Interviewer: This site on a cold-shock protein from Leptospira mixes greasy and aromatic side chains with charged ones, so a binder has to cover nonpolar surface without leaving a buried charge unpaired. Our binder is an antibody Fv.

The target sequence is: METYKHTLTGNVRKYIPWNRDTNRGGYGFITGNDGIEYFFNAKYSFLPETEIKEGKEVKFSLRKGFDKKRGEFVLQATKVSKP

The starting design is: VH: EVQLVESGGGLVQPGGSLRLSCAASGFSFIIFRMNWVRQAPGKGLEWVGEIKTIVNDYTTHYAESVKGRFTISRDDSKNSLYLQMNSLKTEDTAVYYCARNSKPPATRLILPGDGNPWGQGTTVTVSS VL: DIVMTQTPLSLSVTPGQPASISCKSSQSLLDSDGDTLLNWVLQKPGQSPQRLIYEASNRSSGVPDRFSGSGSGTDFTLKISRVEAEDVGVYYCMQDLKPFTFGQGTKLEIK

This is the structural model for those sequences.
Amino acid sequence: METYKHTLTGNVRKYIPWNRDTNRGGYGFITGNDGIEYFFNAKYSFLPETEIKEGKEVKFSLRKGFDKKRGEFVLQATKVSKP
Amino acid sequence: EVQLVESGGGLVQPGGSLRLSCAASGFSFIIFRMNWVRQAPGKGLEWVGEIKTIVNDYTTHYAESVKGRFTISRDDSKNSLYLQMNSLKTEDTAVYYCARNSKPPATRLILPGDGNPWGQGTTVTVSS
Amino acid sequence: DIVMTQTPLSLSVTPGQPASISCKSSQSLLDSDGDTLLNWVLQKPGQSPQRLIYEASNRSSGVPDRFSGSGSGTDFTLKISRVEAEDVGVYYCMQDLKPFTFGQGTKLEIK
């Protein structure tokens, strides 16, 4: 998937760890400093899951992702890392 | 703060061409669909067309009154929106506004920021 | 196309009195995220449009709290609790769930 040159900063608002018992999780949300909430899958994070905590400052880029709930392509966070 | 600034309006003869620009700032331009809206003298607001984002291959849609004559484009690296107007008619005389959608698609929470998602407008006059 | 029907088309209000504008859409403005994509826009005389309300009920930054929006589905209302002279202009409801469509506008004047 494409990574666009647009780099943003923000804070992790919520992270839902992977849970093998429910087969759910491994994703989170970032409140961007631009005022927009961005979804990310943990596989697109350079941070290990143990470092993905609510309130953590991050930088990230945008990728083309598919939103299954809405059935459409959207921009999602990728390359999530320390600022 | 959110700011949109149009330019490029002017006087042109019927059958002529004109290119409008809109400079965007204060928000993440790349994630928002963008629109042109016009207002003829003494009339209400009329949607002209839209352009979607890169993830939708910048697809465009137009009002029937301008199809085939107007082309919307954008340059995300310059935070700019454009309207190319060809084969202009007197009924195209209006103030042209660029306008941002209220939220990006498929986002759960919007903090739209300060400012106005409408530009101040640029006047196009099509007259002999 | 989503048709937006706005009433009344004209209001004449004594300063300090309330005003209310109704907007009805031909179909639901609820998107797949659960957000209602109904906006209220004011165009003051000689000025460009300015957004007052987004997502039916949220005031844009800098909009006085005497402006409030309400409604869901297809029926929406803009209220001004106490009209001031600076509130004159044309009020439009508009939707951006699909390609923009606008109500005809409500001209607010001071009596």

How should I read the comparisons?

Designer: Every structure and outcome here is a computed prediction, with nothing measured in the laboratory. H: and L: mark the binder's heavy and light chains, and residues without a prefix belong to the target. Numbering runs sequentially along each chain.

Interviewer: In CDR-H1, H:Ile31 rests against Ile36, Tyr38 and Leu75. Does changing H:isoleucine 31 to alanine gain or lose affinity?

Designer: It gains a great deal of predicted affinity, and this mutant becomes the current lead. Alanine only grazes those three residues, which suggests that isoleucine is too bulky to sit comfortably there.

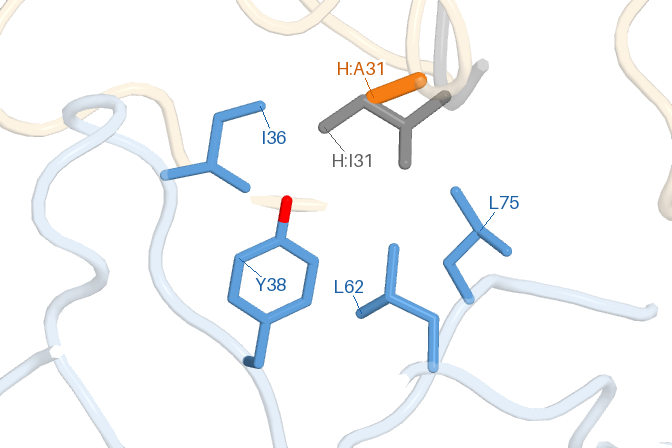
H:isoleucine 31 to alanine, with the old side chain gray, the new one orange, and target Ile36, Tyr38, Leu62 and Leu75 blue. Dashes in these pictures mark polar contacts in a single prediction; the text counts only contacts that most of the models share.

Interviewer: In CDR-H3, H:Thr107 hydrogen-bonds to the backbone of Glu37. Does H:threonine 107 to proline affect binding?

Designer: It seems to: predicted binding weakens. Proline meets Ile36, Tyr38 and Leu75, while H:Pro104 loses touch with Ile36. Proline has neither a hydroxyl nor a backbone NH, and the new packing probably cannot repay the lost hydrogen bonding.

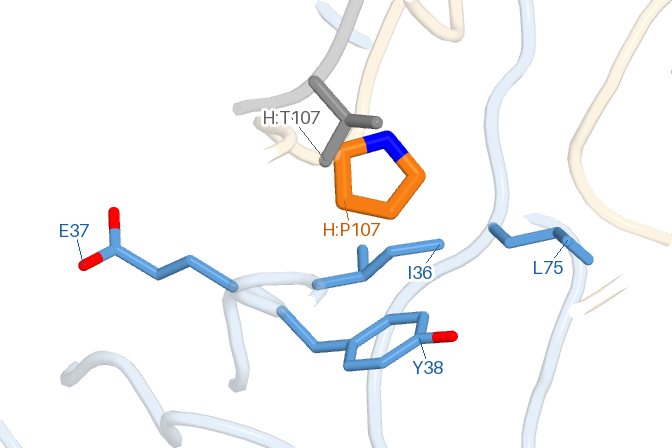
H:threonine 107 to proline, with target Ile36, Glu37, Tyr38 and Leu75.

Interviewer: H:Arg108 lies against Glu37, making a salt bridge and a backbone hydrogen bond, but is also near the positive Arg13. Could H:arginine 108 to histidine give a tighter hold?

Designer: No, the modelled hold stays similar, so arginine remains. Histidine keeps only the backbone bond, and H:Ile110 leaves Thr31. Relief from repulsion may offset the lost salt bridge.

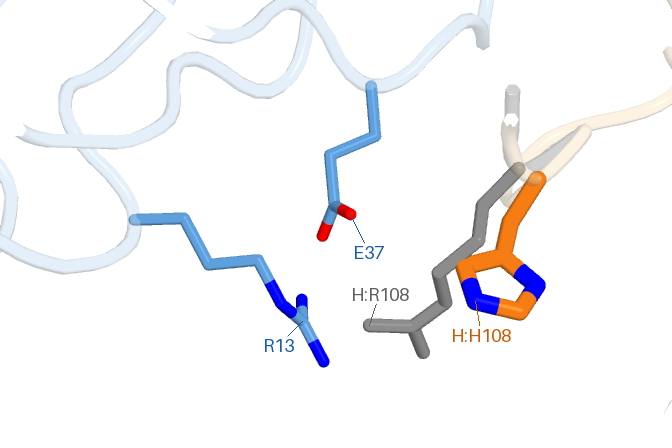
H:arginine 108 to histidine, with target Arg13 and Glu37.

Interviewer: H:Leu111 touches Gly35, and their backbones share a hydrogen bond. Is H:leucine 111 to isoleucine an upgrade or a downgrade?

Designer: Neither; it is predicted to be a sideways move, and leucine stays. Both contacts persist, plausibly because neither depends on where the side chain branches.

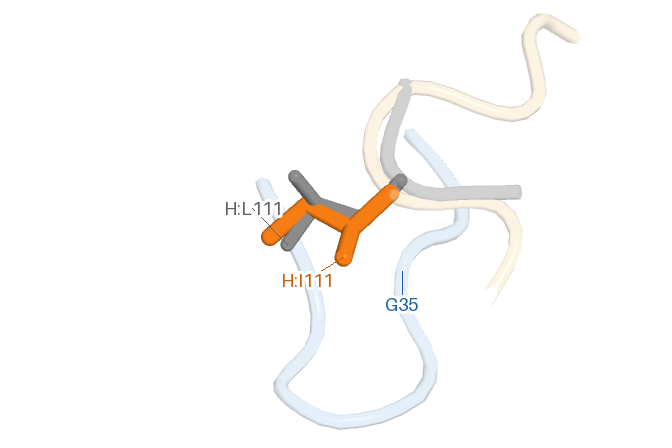
H:leucine 111 to isoleucine, with target Gly35.

Interviewer: H:Ala106 sits against Arg70 and Glu72. Could H:alanine 106 to valine boost binding?

Designer: No, it is expected to reduce binding. Valine contacts Ile36 and Leu75 instead, with its backbone bonded to Arg70. Its neighbours gain contacts with Leu75, Phe29 and Phe39, but H:Phe32 and H:Pro104 leave Ile36, and H:Thr107 loses its Glu37 bond. The added bulk seems to force a costly rearrangement.

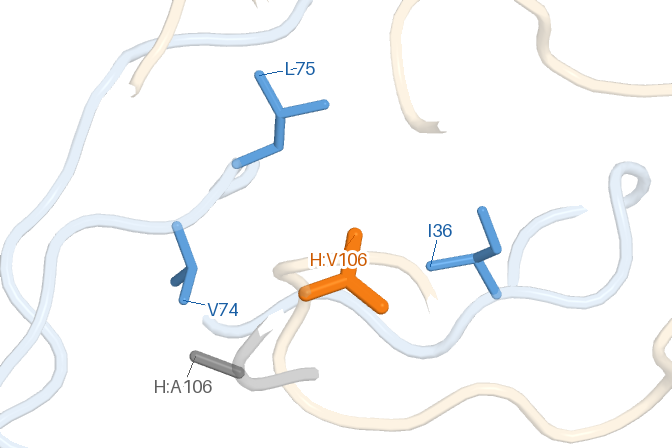
H:alanine 106 to valine, the old binder laid onto the new pose, with target Ile36, Val74 and Leu75.

Interviewer: In CDR-L1, L:Ser32 hydrogen-bonds to Arg70. Does L:serine 32 to methionine gain or lose affinity?

Designer: Neither; computed affinity is conserved, and the current lead stands. Methionine leans on Arg70, apparently a fair exchange for the hydrogen bond.

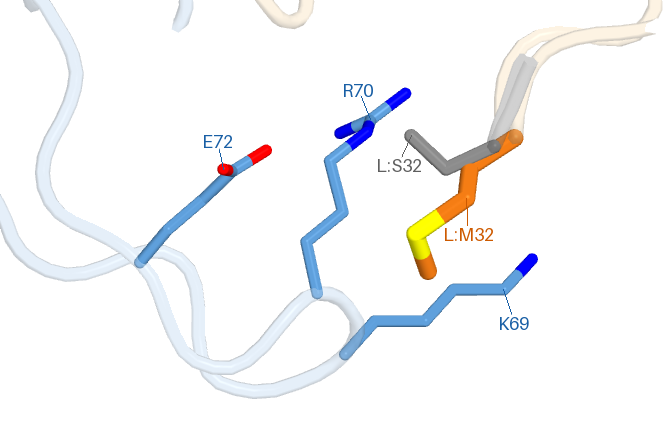
L:serine 32 to methionine, with target Lys69, Arg70 and Glu72.

Interviewer: H:Ala31 only brushes Ile36, Tyr38 and Leu75. Tell me whether H:alanine 31 to valine affects binding.

Designer: It doesn't appear to in the prediction, so alanine stays. Valine reaches Leu75, while H:Thr107 loses its bond to the Glu37 backbone. The position seems to have room for valine, with isoleucine just over the limit.

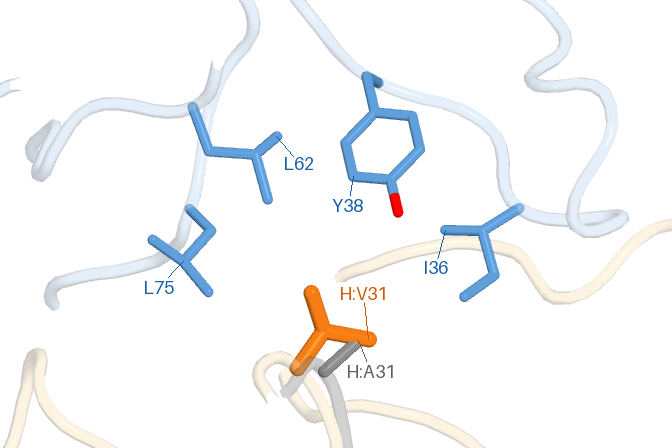
H:alanine 31 to valine, with target Ile36, Tyr38, Leu62 and Leu75.

Interviewer: Back at H:Ala106, which touches Arg70 and Glu72, could H:alanine 106 to lysine tighten the hold?

Designer: No, the predicted hold is looser. Lysine keeps both contacts and even forms a salt bridge with Glu72. Confining a long, positive side chain beside Arg70 may cost more than that bridge returns.

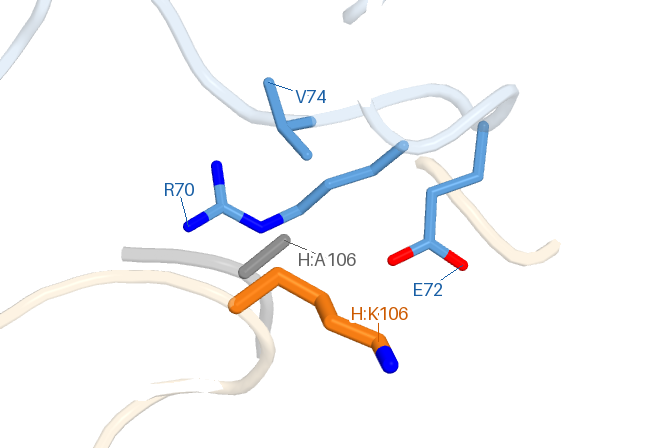
H:alanine 106 to lysine, with target Arg70, Glu72 and Val74.

Interviewer: Next door, H:Pro105 makes only glancing contact with Val74. Is H:proline 105 to valine an upgrade or a downgrade?

Designer: A predicted upgrade, and it joins H:Ala31 in the current lead. Valine settles against Val74 and makes a backbone-to-backbone hydrogen bond with Leu75. Removing the proline ring frees the backbone and supplies an NH, which probably helps it pair with the target strand. Nearby, H:Ala106 gains Tyr38 and H:Thr107 gains Phe29, although that threonine loses a Glu37 bond and H:Lys103 approaches the like-charged Arg70.

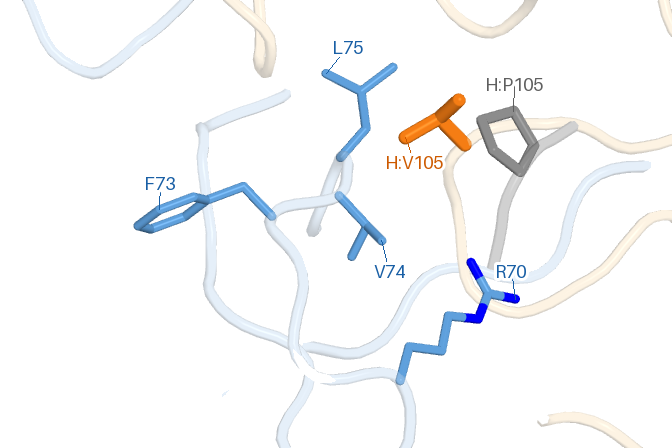
H:proline 105 to valine, with target Arg70, Phe73, Val74 and Leu75.

Interviewer: H:Leu111 still has its packing and backbone bond with Gly35. Could H:leucine 111 to asparagine boost binding?

Designer: Yes, it is expected to, and the replacement is carried into the current lead. Asparagine has no lasting contact with the target, so its own interactions don't explain the gain. The benefit may be indirect: H:Ser28 and H:Ala31 close onto Ile36 and H:Ile110 onto Gly35, while H:Ile30 leaves Tyr4.

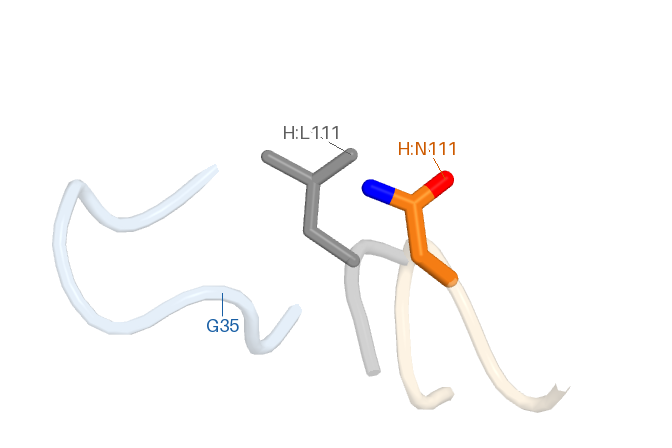
H:leucine 111 to asparagine, with target Gly35.

Interviewer: In CDR-H1, H:Ser28 hydrogen-bonds to Asp34 and touches both it and Ile36. Does H:serine 28 to glycine gain or lose affinity?

Designer: Neither; predicted affinity holds, and serine stays. Glycine bonds to Asp34 backbone to backbone, H:Ile30 picks up Leu62, and H:Lys103 moves away from Arg70. Together these may compensate for the missing side chain.

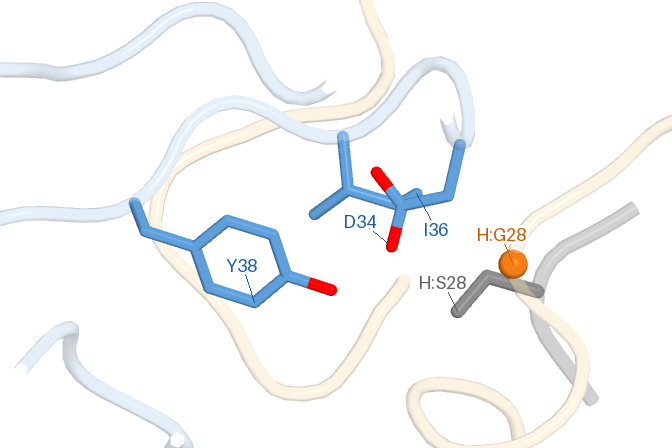
H:serine 28 to glycine, with target Asp34, Ile36 and Tyr38.

Interviewer: H:Ile30 rests on Leu75. Does H:isoleucine 30 to threonine affect binding?

Designer: It seems to: modelled binding weakens sharply. Threonine finds no stable partner, and H:Ser28 loses Asp34 and Ile36. Elsewhere H:Asn56 bonds to the Phe73 backbone and L:Ser32 meets Lys69, but L:Asp33 nears the negative Asp67. I infer that isoleucine is a hydrophobic anchor for CDR-H1, a role the smaller, polar threonine cannot fill.

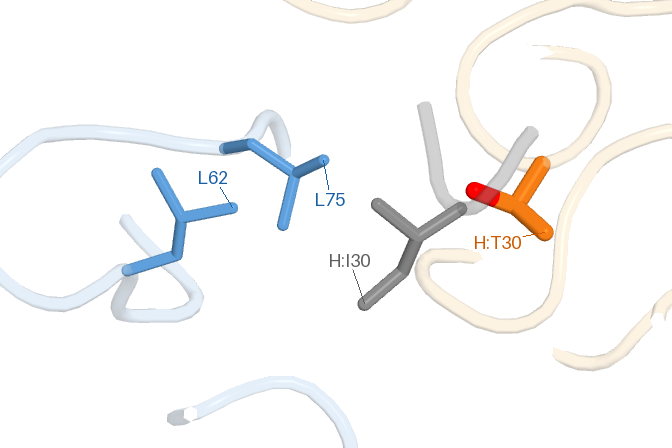
H:isoleucine 30 to threonine, with target Leu62 and Leu75.

Interviewer: In CDR-H3, H:Ile110 covers Thr31, Gly35, Ile36 and Glu37, with a backbone bond to Gly35. Could H:isoleucine 110 to leucine give a tighter hold?

Designer: No, the computed hold is similar, and the current lead is unchanged. Leucine keeps everything except the Glu37 contact, and H:Lys103 is no longer near Arg70. Either hydrophobic shape seems to serve.

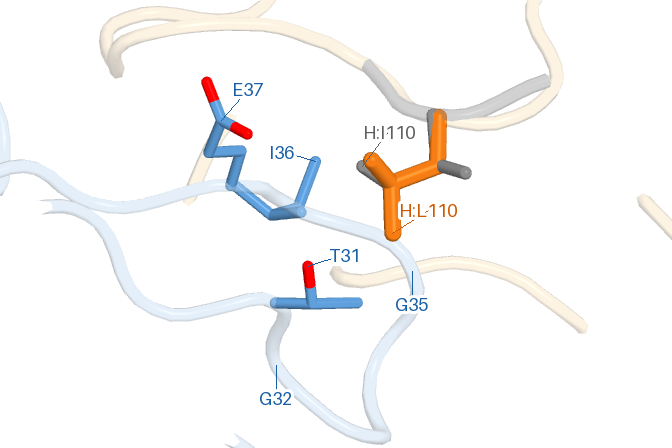
H:isoleucine 110 to leucine, with target Thr31, Gly35, Ile36 and Glu37.

Interviewer: H:Ala106 now lies against Tyr38, with its backbone bonded to Arg70. In this setting, is H:alanine 106 to lysine an upgrade or a downgrade?

Designer: A large predicted downgrade. The mutant cannot be placed reliably on the target, so there are no new contacts to interpret. Taken with the earlier valine and lysine results, it suggests that this position has little spare room.

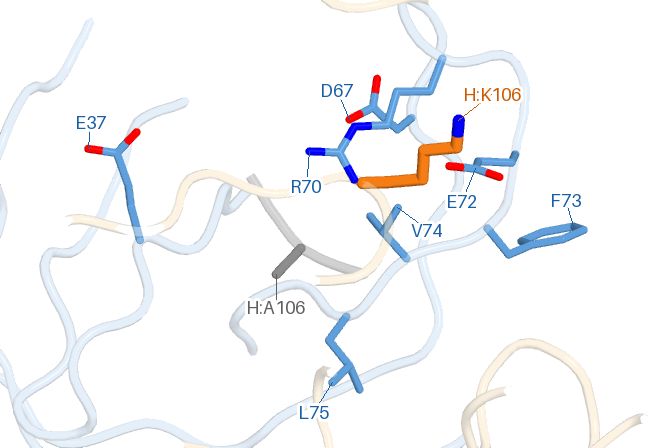
H:alanine 106 to lysine, the mutant laid onto the earlier design's pose, with target residues including Glu37, Arg70, Glu72 and Val74.

Interviewer: In CDR-H2, H:Val55 touches Tyr4, Lys64, Phe73, Val74 and Leu75, and its backbone bonds to Lys64. Could H:valine 55 to alanine boost binding?

Designer: No, binding is expected to stay level, so valine remains. Alanine retains only Val74 and Leu75, and H:Ile30 shifts from Leu75 to Leu62. A new salt bridge between H:Asp57 and Lys64 may make up for the lost packing.

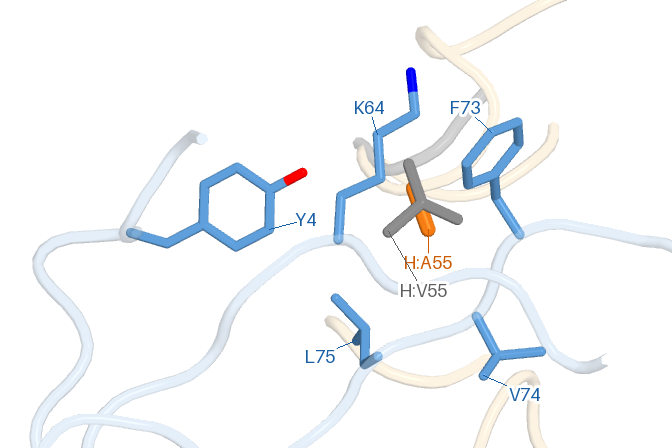
H:valine 55 to alanine, with target Tyr4, Lys64, Phe73, Val74 and Leu75.

Interviewer: Starting from those same valine contacts, does H:valine 55 to tyrosine gain or lose affinity?

Designer: It loses a great deal of predicted affinity. Tyrosine touches Lys64, Phe73 and Val74 and bonds to the Phe73 backbone, but gives up Tyr4, Leu75 and the Lys64 bond. H:Ser28 gains a bond to Tyr38 and H:Ile30 reaches Tyr4, while H:Ala31 and H:Pro104 both come off Ile36. The large ring probably shifts the binder out of its seat.

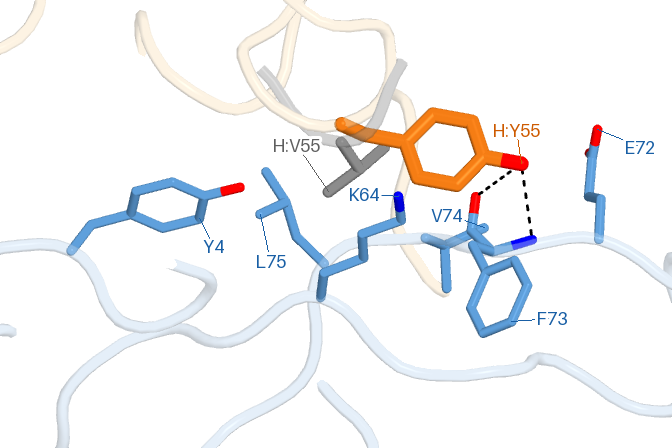
H:valine 55 to tyrosine, with target residues including Tyr4, Lys64, Phe73, Val74 and Leu75.

Interviewer: Which design ranks best overall?

Designer: The one combining H:isoleucine 31 to alanine, H:proline 105 to valine and H:leucine 111 to asparagine. It is predicted to bind far better than the start, and its interface is modelled with confidence.

Its sequence is: VH: EVQLVESGGGLVQPGGSLRLSCAASGFSFIAFRMNWVRQAPGKGLEWVGEIKTIVNDYTTHYAESVKGRFTISRDDSKNSLYLQMNSLKTEDTAVYYCARNSKPVATRLINPGDGNPWGQGTTVTVSS VL: DIVMTQTPLSLSVTPGQPASISCKSSQSLLDSDGDTLLNWVLQKPGQSPQRLIYEASNRSSGVPDRFSGSGSGTDFTLKISRVEAEDVGVYYCMQDLKPFTFGQGTKLEIK

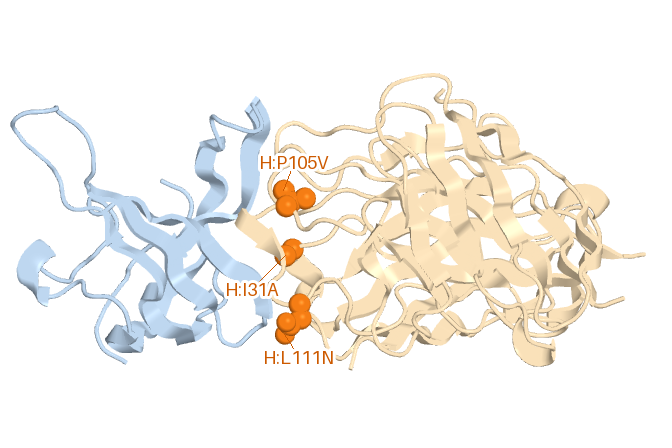
The whole final complex, with the target pale blue, the binder pale orange, and side chains that differ from the start as orange spheres.

Interviewer: So what does this target want from a binder?

Designer: The predictions favor heavy-chain loops that cover Ile36, Tyr38, Val74 and Leu75 with modestly sized nonpolar side chains. That means a hydrophobic anchor at H:Ile30, alanine or valine at H:31 and H:55, and alanine at H:106. They also favor CDR-H3 backbone pairing with the target's strands: H:Val105 with Leu75, H:Thr107 and H:Arg108 with Glu37, and isoleucine or leucine at H:110 with Gly35. At H:111, polar asparagine is preferred even without a direct contact. L:Asp33 supplies a salt bridge to Arg70, while H:28, H:108 and L:32 each tolerate the one alternative considered.

The predictions argue against isoleucine at H:31, tyrosine at H:55, valine or lysine at H:106, threonine at H:30, and proline at H:105 or H:107. On this surface, a side chain that lets the neighbouring loops settle seems to be worth more than a larger one that adds a contact of its own.